# A nanobody around a target tryptophan

Let's begin with a tryptophan. It sits in a helix of our target, a response regulatory domain-containing protein from Candidatus Firestonebacteria, and all three of our nanobody's binding loops reach toward it. Every structure and binding effect we discuss is computed rather than measured.

Here is the target, possibly one domain of the full protein: MKTILVVDDEENIRQLYSEAFKEEGYNVLLAATGTEGLEMASKNTVDLIILDIRLPDIDGLSVLEKLSRDNKKEVPPVILNSAYSGYENNSNVWLAEKYLIKSGDLEELKNTVKKIVERK

Here is the starting nanobody: QVQLQESGGGLVMTGGSLRLSCAVSGRISSLYKMAWFRQAPGKEREFVSGMNWGSGLAYSADSVKDRFTISRDKTKNTVYLQMNSLKPEDTAVYYCAARDKDYYGPSPSESAYNYWGQGTQVTVSS

The two are predicted to dock like this:
């Protein structure tokens, strides 16, 4: 059973994604802050991270960079999931598997997750 | 499908520069990401620099980001690594790597790449 970590400061998003991915047969972990996300990724076996860029403590691009520098643990693929389109030229975006804009398009997110976790 | 051949390695003095080339052939339309890795004697292979083949978005490891620049020329199907201000610790075999748009994994991890060149030796002397 594959485990997805959702890092997003909006409770409605965490709940929506938790319900959607549990229905798809995944185990789902939730974090409300970048620091909590880093802790959960360190303490658990995670197969994919869905990561918001705008977080209350540290931004998601910084979380992504910190994850990539941790040589004690393999880093799972990361989907950046942002309400904004202006981050695409930040070099840290290269570290992510995908950059997806938040919208009503949960099908694109679900399909992307499936492709990443099932191709491994 | 895709074949990668590195060139441009050699002996260089500390502070010098080299440009590595990686010629790409075969099924190029399927490429998503390219990367350079290196392996020093007695060490594990490590990520150096990478880029998206299509957009050109690039990322380099902290140890080299102010000295090394990855680029590509899509008309020549070639990826380059410009290495400036070389140091003895840059001595390694340098590998070009690539992955298809259907191949997945963490971008700076060697496990995320399914095509590899044979490597080119770079030696930086005092």

We number each chain sequentially, without an antibody scheme, which makes that tryptophan the target's W94. Around it gather binder residues K33, F47, N52, L57, Y59, S107 and P108. Each trial makes one or more swaps in the current lead, our best design so far, and is judged against it.

## CDR2, CDR3 and the tryptophan's helix

Trial 1 makes Y59L/D102K/Y104N/G105T, and the binder is now predicted to bind far less readily. No reliable pose emerges. In the lead, Y59 of CDR2 lies against target S91, N92, W94 and L95, while Y104 of CDR3 covers target E97, K115, I116 and R119. The other two positions, both in CDR3, make little contact. Losing both rings plausibly costs much of the packing, but we cannot apportion the blame.

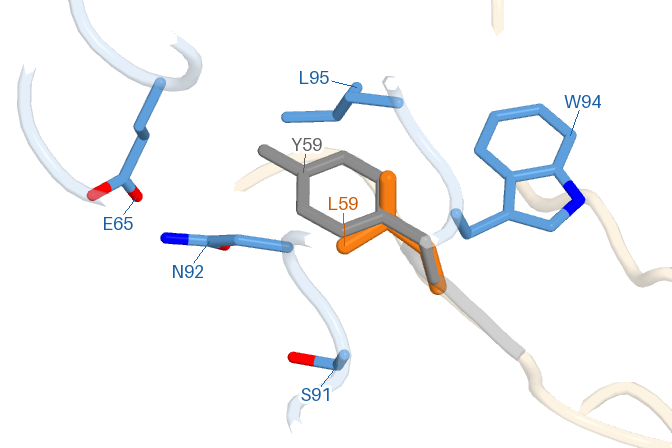
Y59L is overlaid on the earlier pose near target W94 and L95, with the old side chain gray, the new one orange and target residues blue. Throughout, dashed lines are the polar contacts of just the one model drawn; a bond that most other predictions lack is treated as absent in the text.

After S107D in trial 2, the predicted affinity is lower. This CDR3 serine hydrogen-bonds to the target's W94 backbone and nestles against W94 and L95. Aspartate keeps only the W94 packing, and binder K33 loses its bond to the target's A96 backbone. A charge is probably unwelcome against such nonpolar side chains.

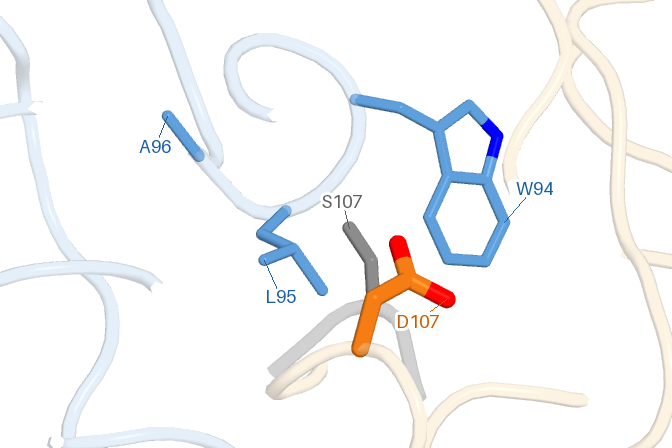
S107D appears with target W94, L95 and A96.

Trial 3, A112G, comes out about level with the current lead in predicted binding. Neither residue at this CDR3 position holds a steady target contact. Binder P106 slips off target V75, with little apparent cost, and we keep the starting design.

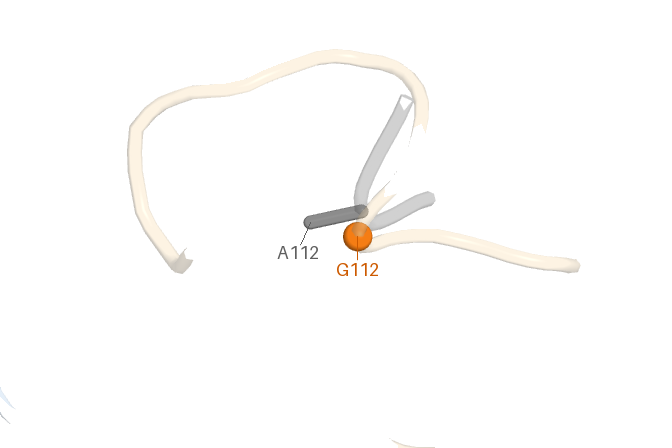
A112G has no target residue near enough to draw.

With L57W/Y59V/R99D/Y103H in trial 4, the binder is expected to bind much less readily. It finds no dependable pose. In CDR2, L57 had fitted against target N89, V93 and W94; it grows bulkier while Y59 shrinks. In CDR3, Y103 only grazed target E97, but R99 formed a salt bridge with it. Both poor fit and charge repulsion could contribute.

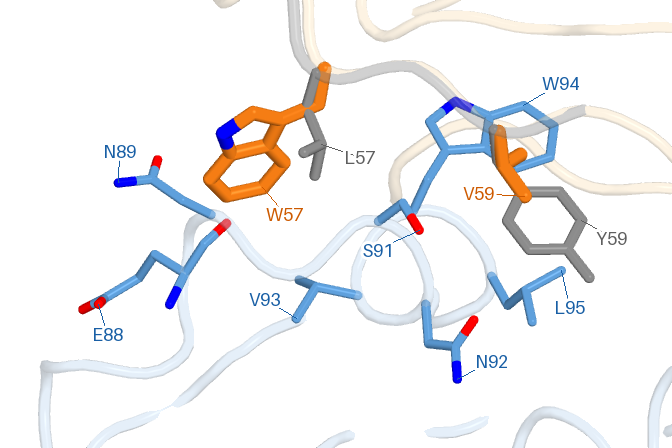
L57W and Y59V are overlaid on the earlier pose beside target N89, V93, W94 and L95.

After trial 5's N52V/D102V/G105T/S107Q, modelled affinity is far lower. The pose becomes uncertain. Valine cannot reproduce the hydrogen bond from N52, in CDR2, to target W94. In CDR3, glutamine needs more room than S107, and threonine restricts the backbone at G105, which brushed target P77 and E97. D102 had no lasting contact. No single cause stands out.

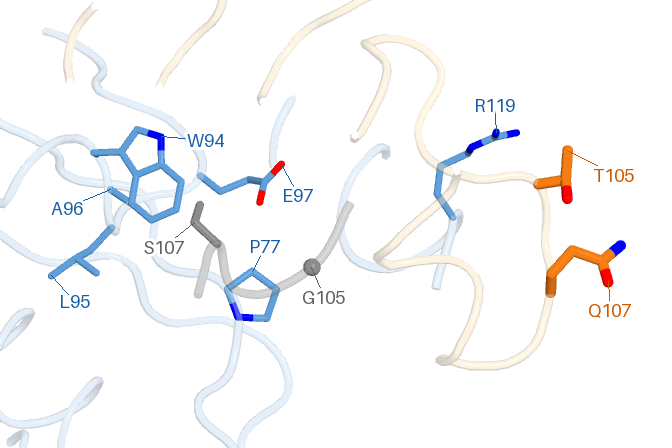
S107Q and G105T are overlaid on the earlier pose near target P77, W94, L95 and E97.

Trial 6, Y32K/G50Q/Y59F/S107D, places far below the current lead in the prediction. Again we have no trustworthy pose. Y32, in CDR1, had hydrogen-bonded to the target's E97 backbone. Glutamine adds bulk where G50, in CDR2, skimmed target W94, and position 59 loses its hydroxyl. S107D was already unfavorable alone, and the other swaps seem to add to the damage.

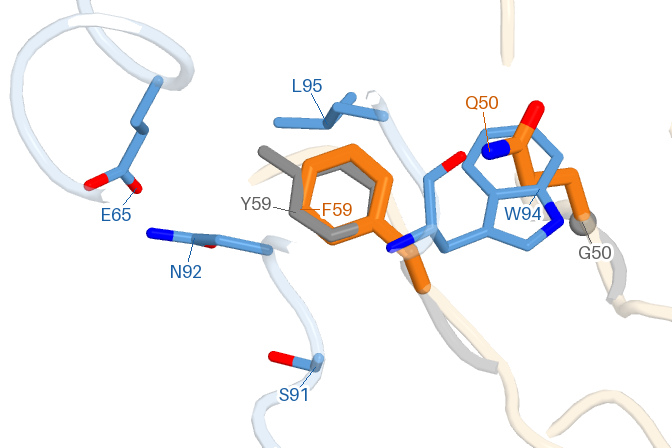
Y59F and G50Q are overlaid on the earlier pose near target E65, W94 and L95.

## The tryptophan's flanks and the neighboring glutamate

Trial 7 makes just L57S, and the binder is predicted to bind far less readily. This one CDR2 swap leaves no convincing pose. Leucine supplied a nonpolar surface against target N89, V93 and W94, which a small, polar serine cannot cover. We can infer that this packing is an anchor.

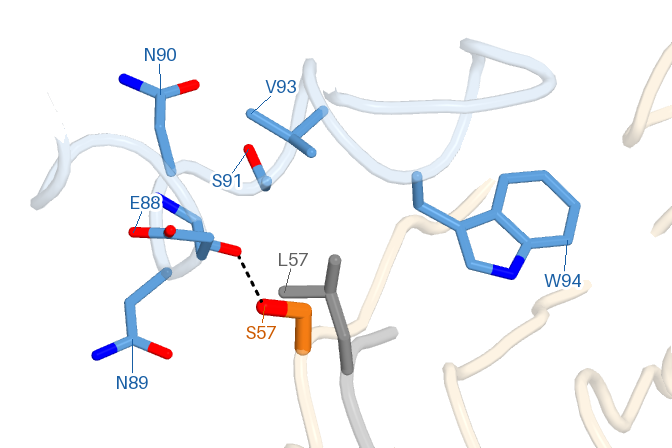
L57S appears with target N89, V93 and W94.

After Y59R/R99W/D102N/P106S in trial 8, computed affinity is much lower. No pose is well supported. A charged side chain replaces the binder's ring beside target W94 and L95, and position 99 can no longer form its salt bridge. In CDR3, serine also replaces the rigid proline that rested on target V75 and P76, while D102 has no steady contact to lose. These effects cannot be separated.

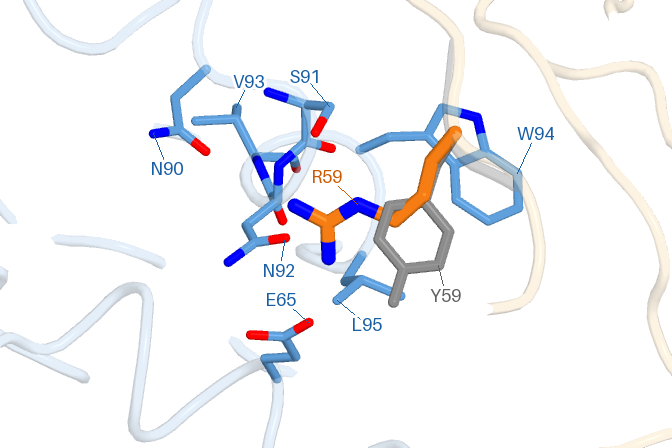
Y59R is overlaid on the earlier pose near target S91, N92, W94 and L95.

Trial 9, G50Y/Y59W/Y104I/Y113W, falls far below the current lead in predicted binding. We get no credible pose. Binder G50 and Y113, the latter in CDR3, only brushed target W94; both grow, as does Y59. Meanwhile isoleucine replaces the ring lying on target K115, I116 and R119. Crowding around the tryptophan is one possible explanation.

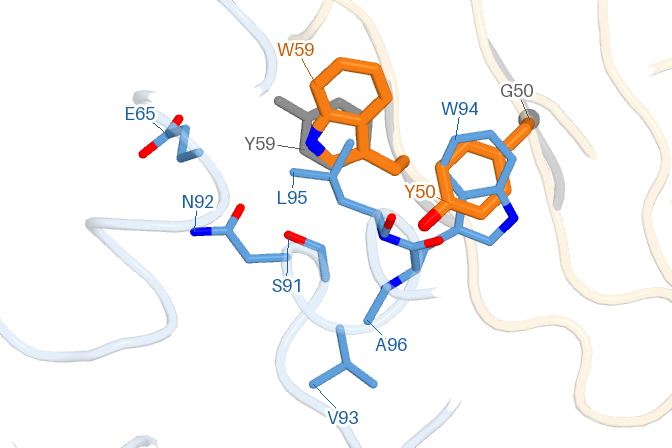
G50Y and Y59W are overlaid on the earlier pose around target V93, W94 and L95.

With P108G in trial 10, the binder is expected to bind less readily. This CDR3 proline sits against target W94 and L95, whereas glycine scarcely reaches W94. The loss of nonpolar contact probably matters, and a floppier loop may too.

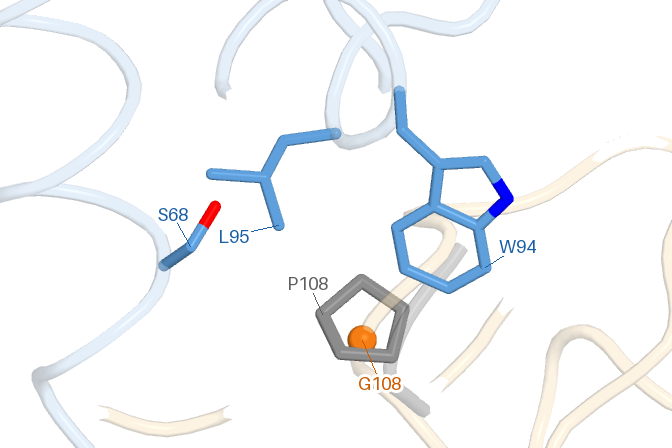
P108G appears with target S68, W94 and L95.

After R99E in trial 11, predicted affinity is far lower. The binder has no reliable pose. Its CDR3 arginine paired with target E97, and glutamate would put like charges face to face. With the swap isolated, we have good reason to suspect that this pairing is important.

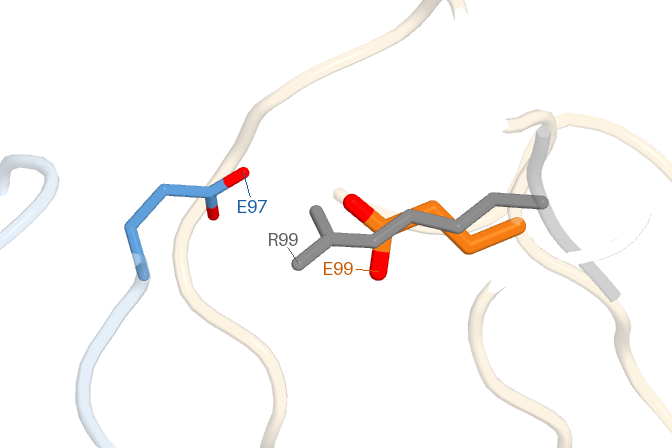
R99E appears with target E97.

## The CDR3 loop and the rim of the site

Trial 12, A58T/G105H/S107P/P108L, places above the current lead in the prediction. In CDR2, position 58 goes from grazing target S91 to bonding with it through the backbone. In CDR3, H105 lightly touches target E97 and K120. P107 gives up serine's hydrogen bond but stays against target W94 and L95, while L108 trades W94 for S68 and keeps L95. Binder K33 loses its bond to target A96.

Notice that S107D lost those same two hydrogen bonds, so nonpolar fit may count for more here. No swap earns the credit alone, and all four carry forward.

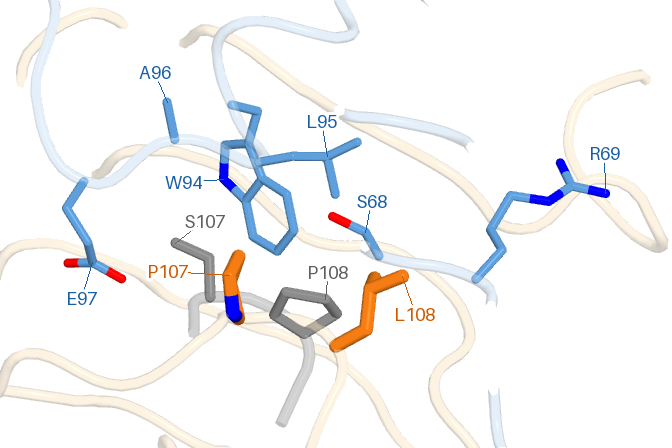
S107P and P108L appear with target S68, R69, W94 and L95.

Trial 13 makes Y32T/Y59R/R99Q/P106F, and the binder is predicted to bind much less readily. Its pose is unresolved. In our new lead, binder Y32 only skims target A96 and E97, but Y59 hydrogen-bonds to target E65 and lies against W94 and L95. Binder P106 rests on target V75, P76 and P77. Altering both of those snug contacts while neutralizing R99 offers several possible causes.

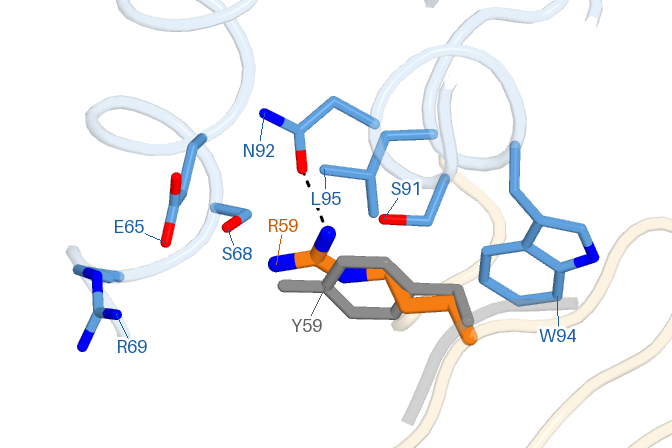
Y59R appears with target E65, R69, W94 and L95.

After Y32S in trial 14, modelled affinity is higher. The CDR1 tyrosine's faint contact with target A96 and E97 disappears, and binder Y59 loses its bond to target E65. These contacts don't explain the gain. Serine joins the current lead.

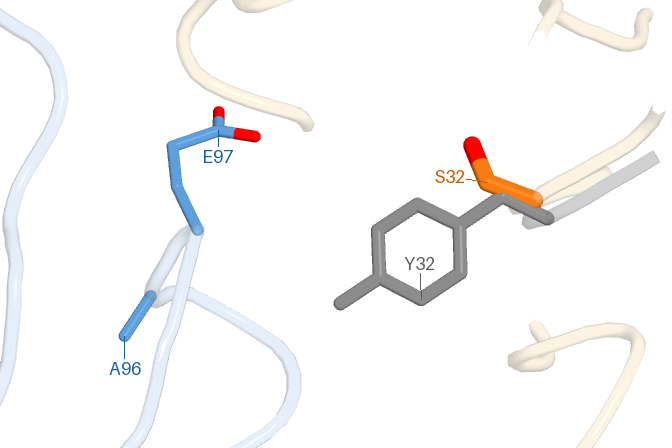
Y32S appears with target A96 and E97.

Trial 15 revisits A112G, which now places above the current lead in predicted binding. The residue itself still has no steady target contact. Elsewhere, binder E44 in the framework gains a salt bridge to target K73, binder P106 settles against that lysine, and binder Y59 regains its bond to target E65. Perhaps glycine lets the altered CDR3 seat differently, which could explain the contrast with trial 3. We keep it.

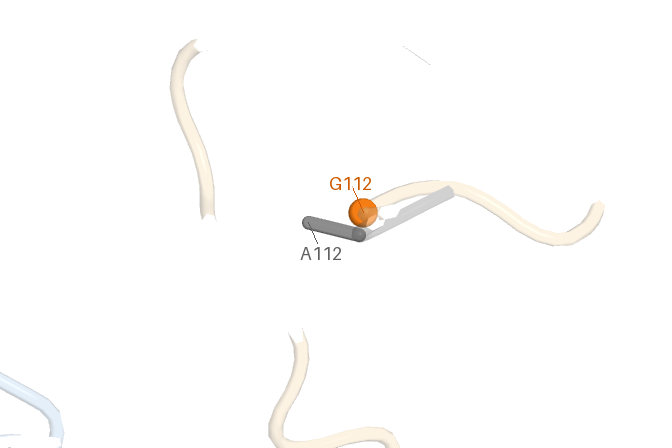
A112G is shown without target residues, as none lies close enough.

With N52Y in trial 16, the binder is expected to bind about as before. The CDR2 asparagine both hydrogen-bonds to target W94 and packs against it. Tyrosine keeps the packing but bonds to the target's A96 backbone instead, as binder K33 now does again. The exchange seems roughly even, and asparagine stays.

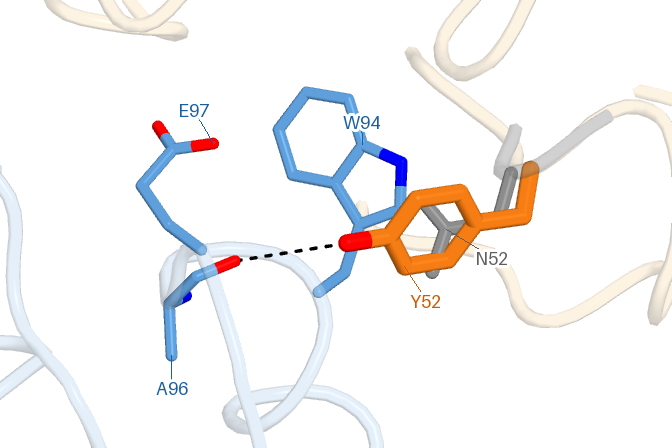
N52Y appears with target W94, A96 and E97.

## The whole interface

Our best design carries Y32S/A58T/G105H/S107P/P108L/A112G. It is predicted to bind far better than the start, with a confidently modelled interface.

Here is its sequence: QVQLQESGGGLVMTGGSLRLSCAVSGRISSLSKMAWFRQAPGKEREFVSGMNWGSGLTYSADSVKDRFTISRDKTKNTVYLQMNSLKPEDTAVYYCAARDKDYYHPPLSESGYNYWGQGTQVTVSS

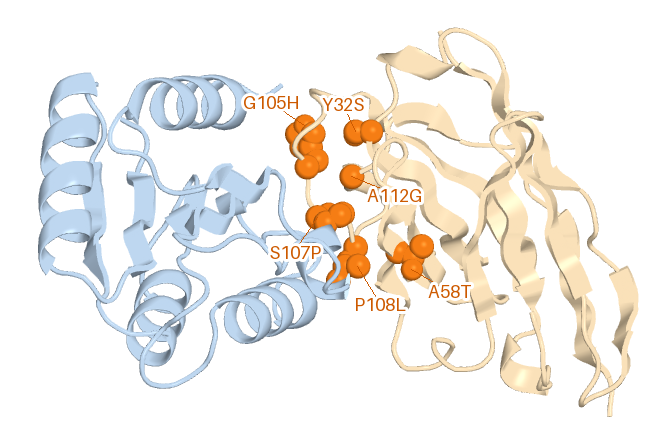
The final complex shows the target in pale blue, the binder in pale orange and the changed side chains as orange spheres.

So what does this target want? The predictions favor a close wrap around its W94 and L95. Binder L57 supplies nonpolar packing, joined by F47 and Y59, while K33 and N52 add hydrogen bonds. Tyrosine also serves at 52. In CDR3, proline at 107 and leucine at 108 suit this patch as part of a combined change.

Around that core, the predictions favor arginine at binder position 99, facing target E97. Binder Y104 covers target K115, I116 and R119, H105 bonds to the target's K120 backbone, and P106 meets target K73 and V75. Framework acids E44 and D62 pair with target K73 and R69. Small residues at binder positions 32 and 112 help in this setting, apparently indirectly.

The predictions argue against serine at binder position 57, an acid at 99 or 107, and glycine at 108. Keeping Y59, Y104 and P106 also looks prudent, though they were only ever replaced alongside other swaps.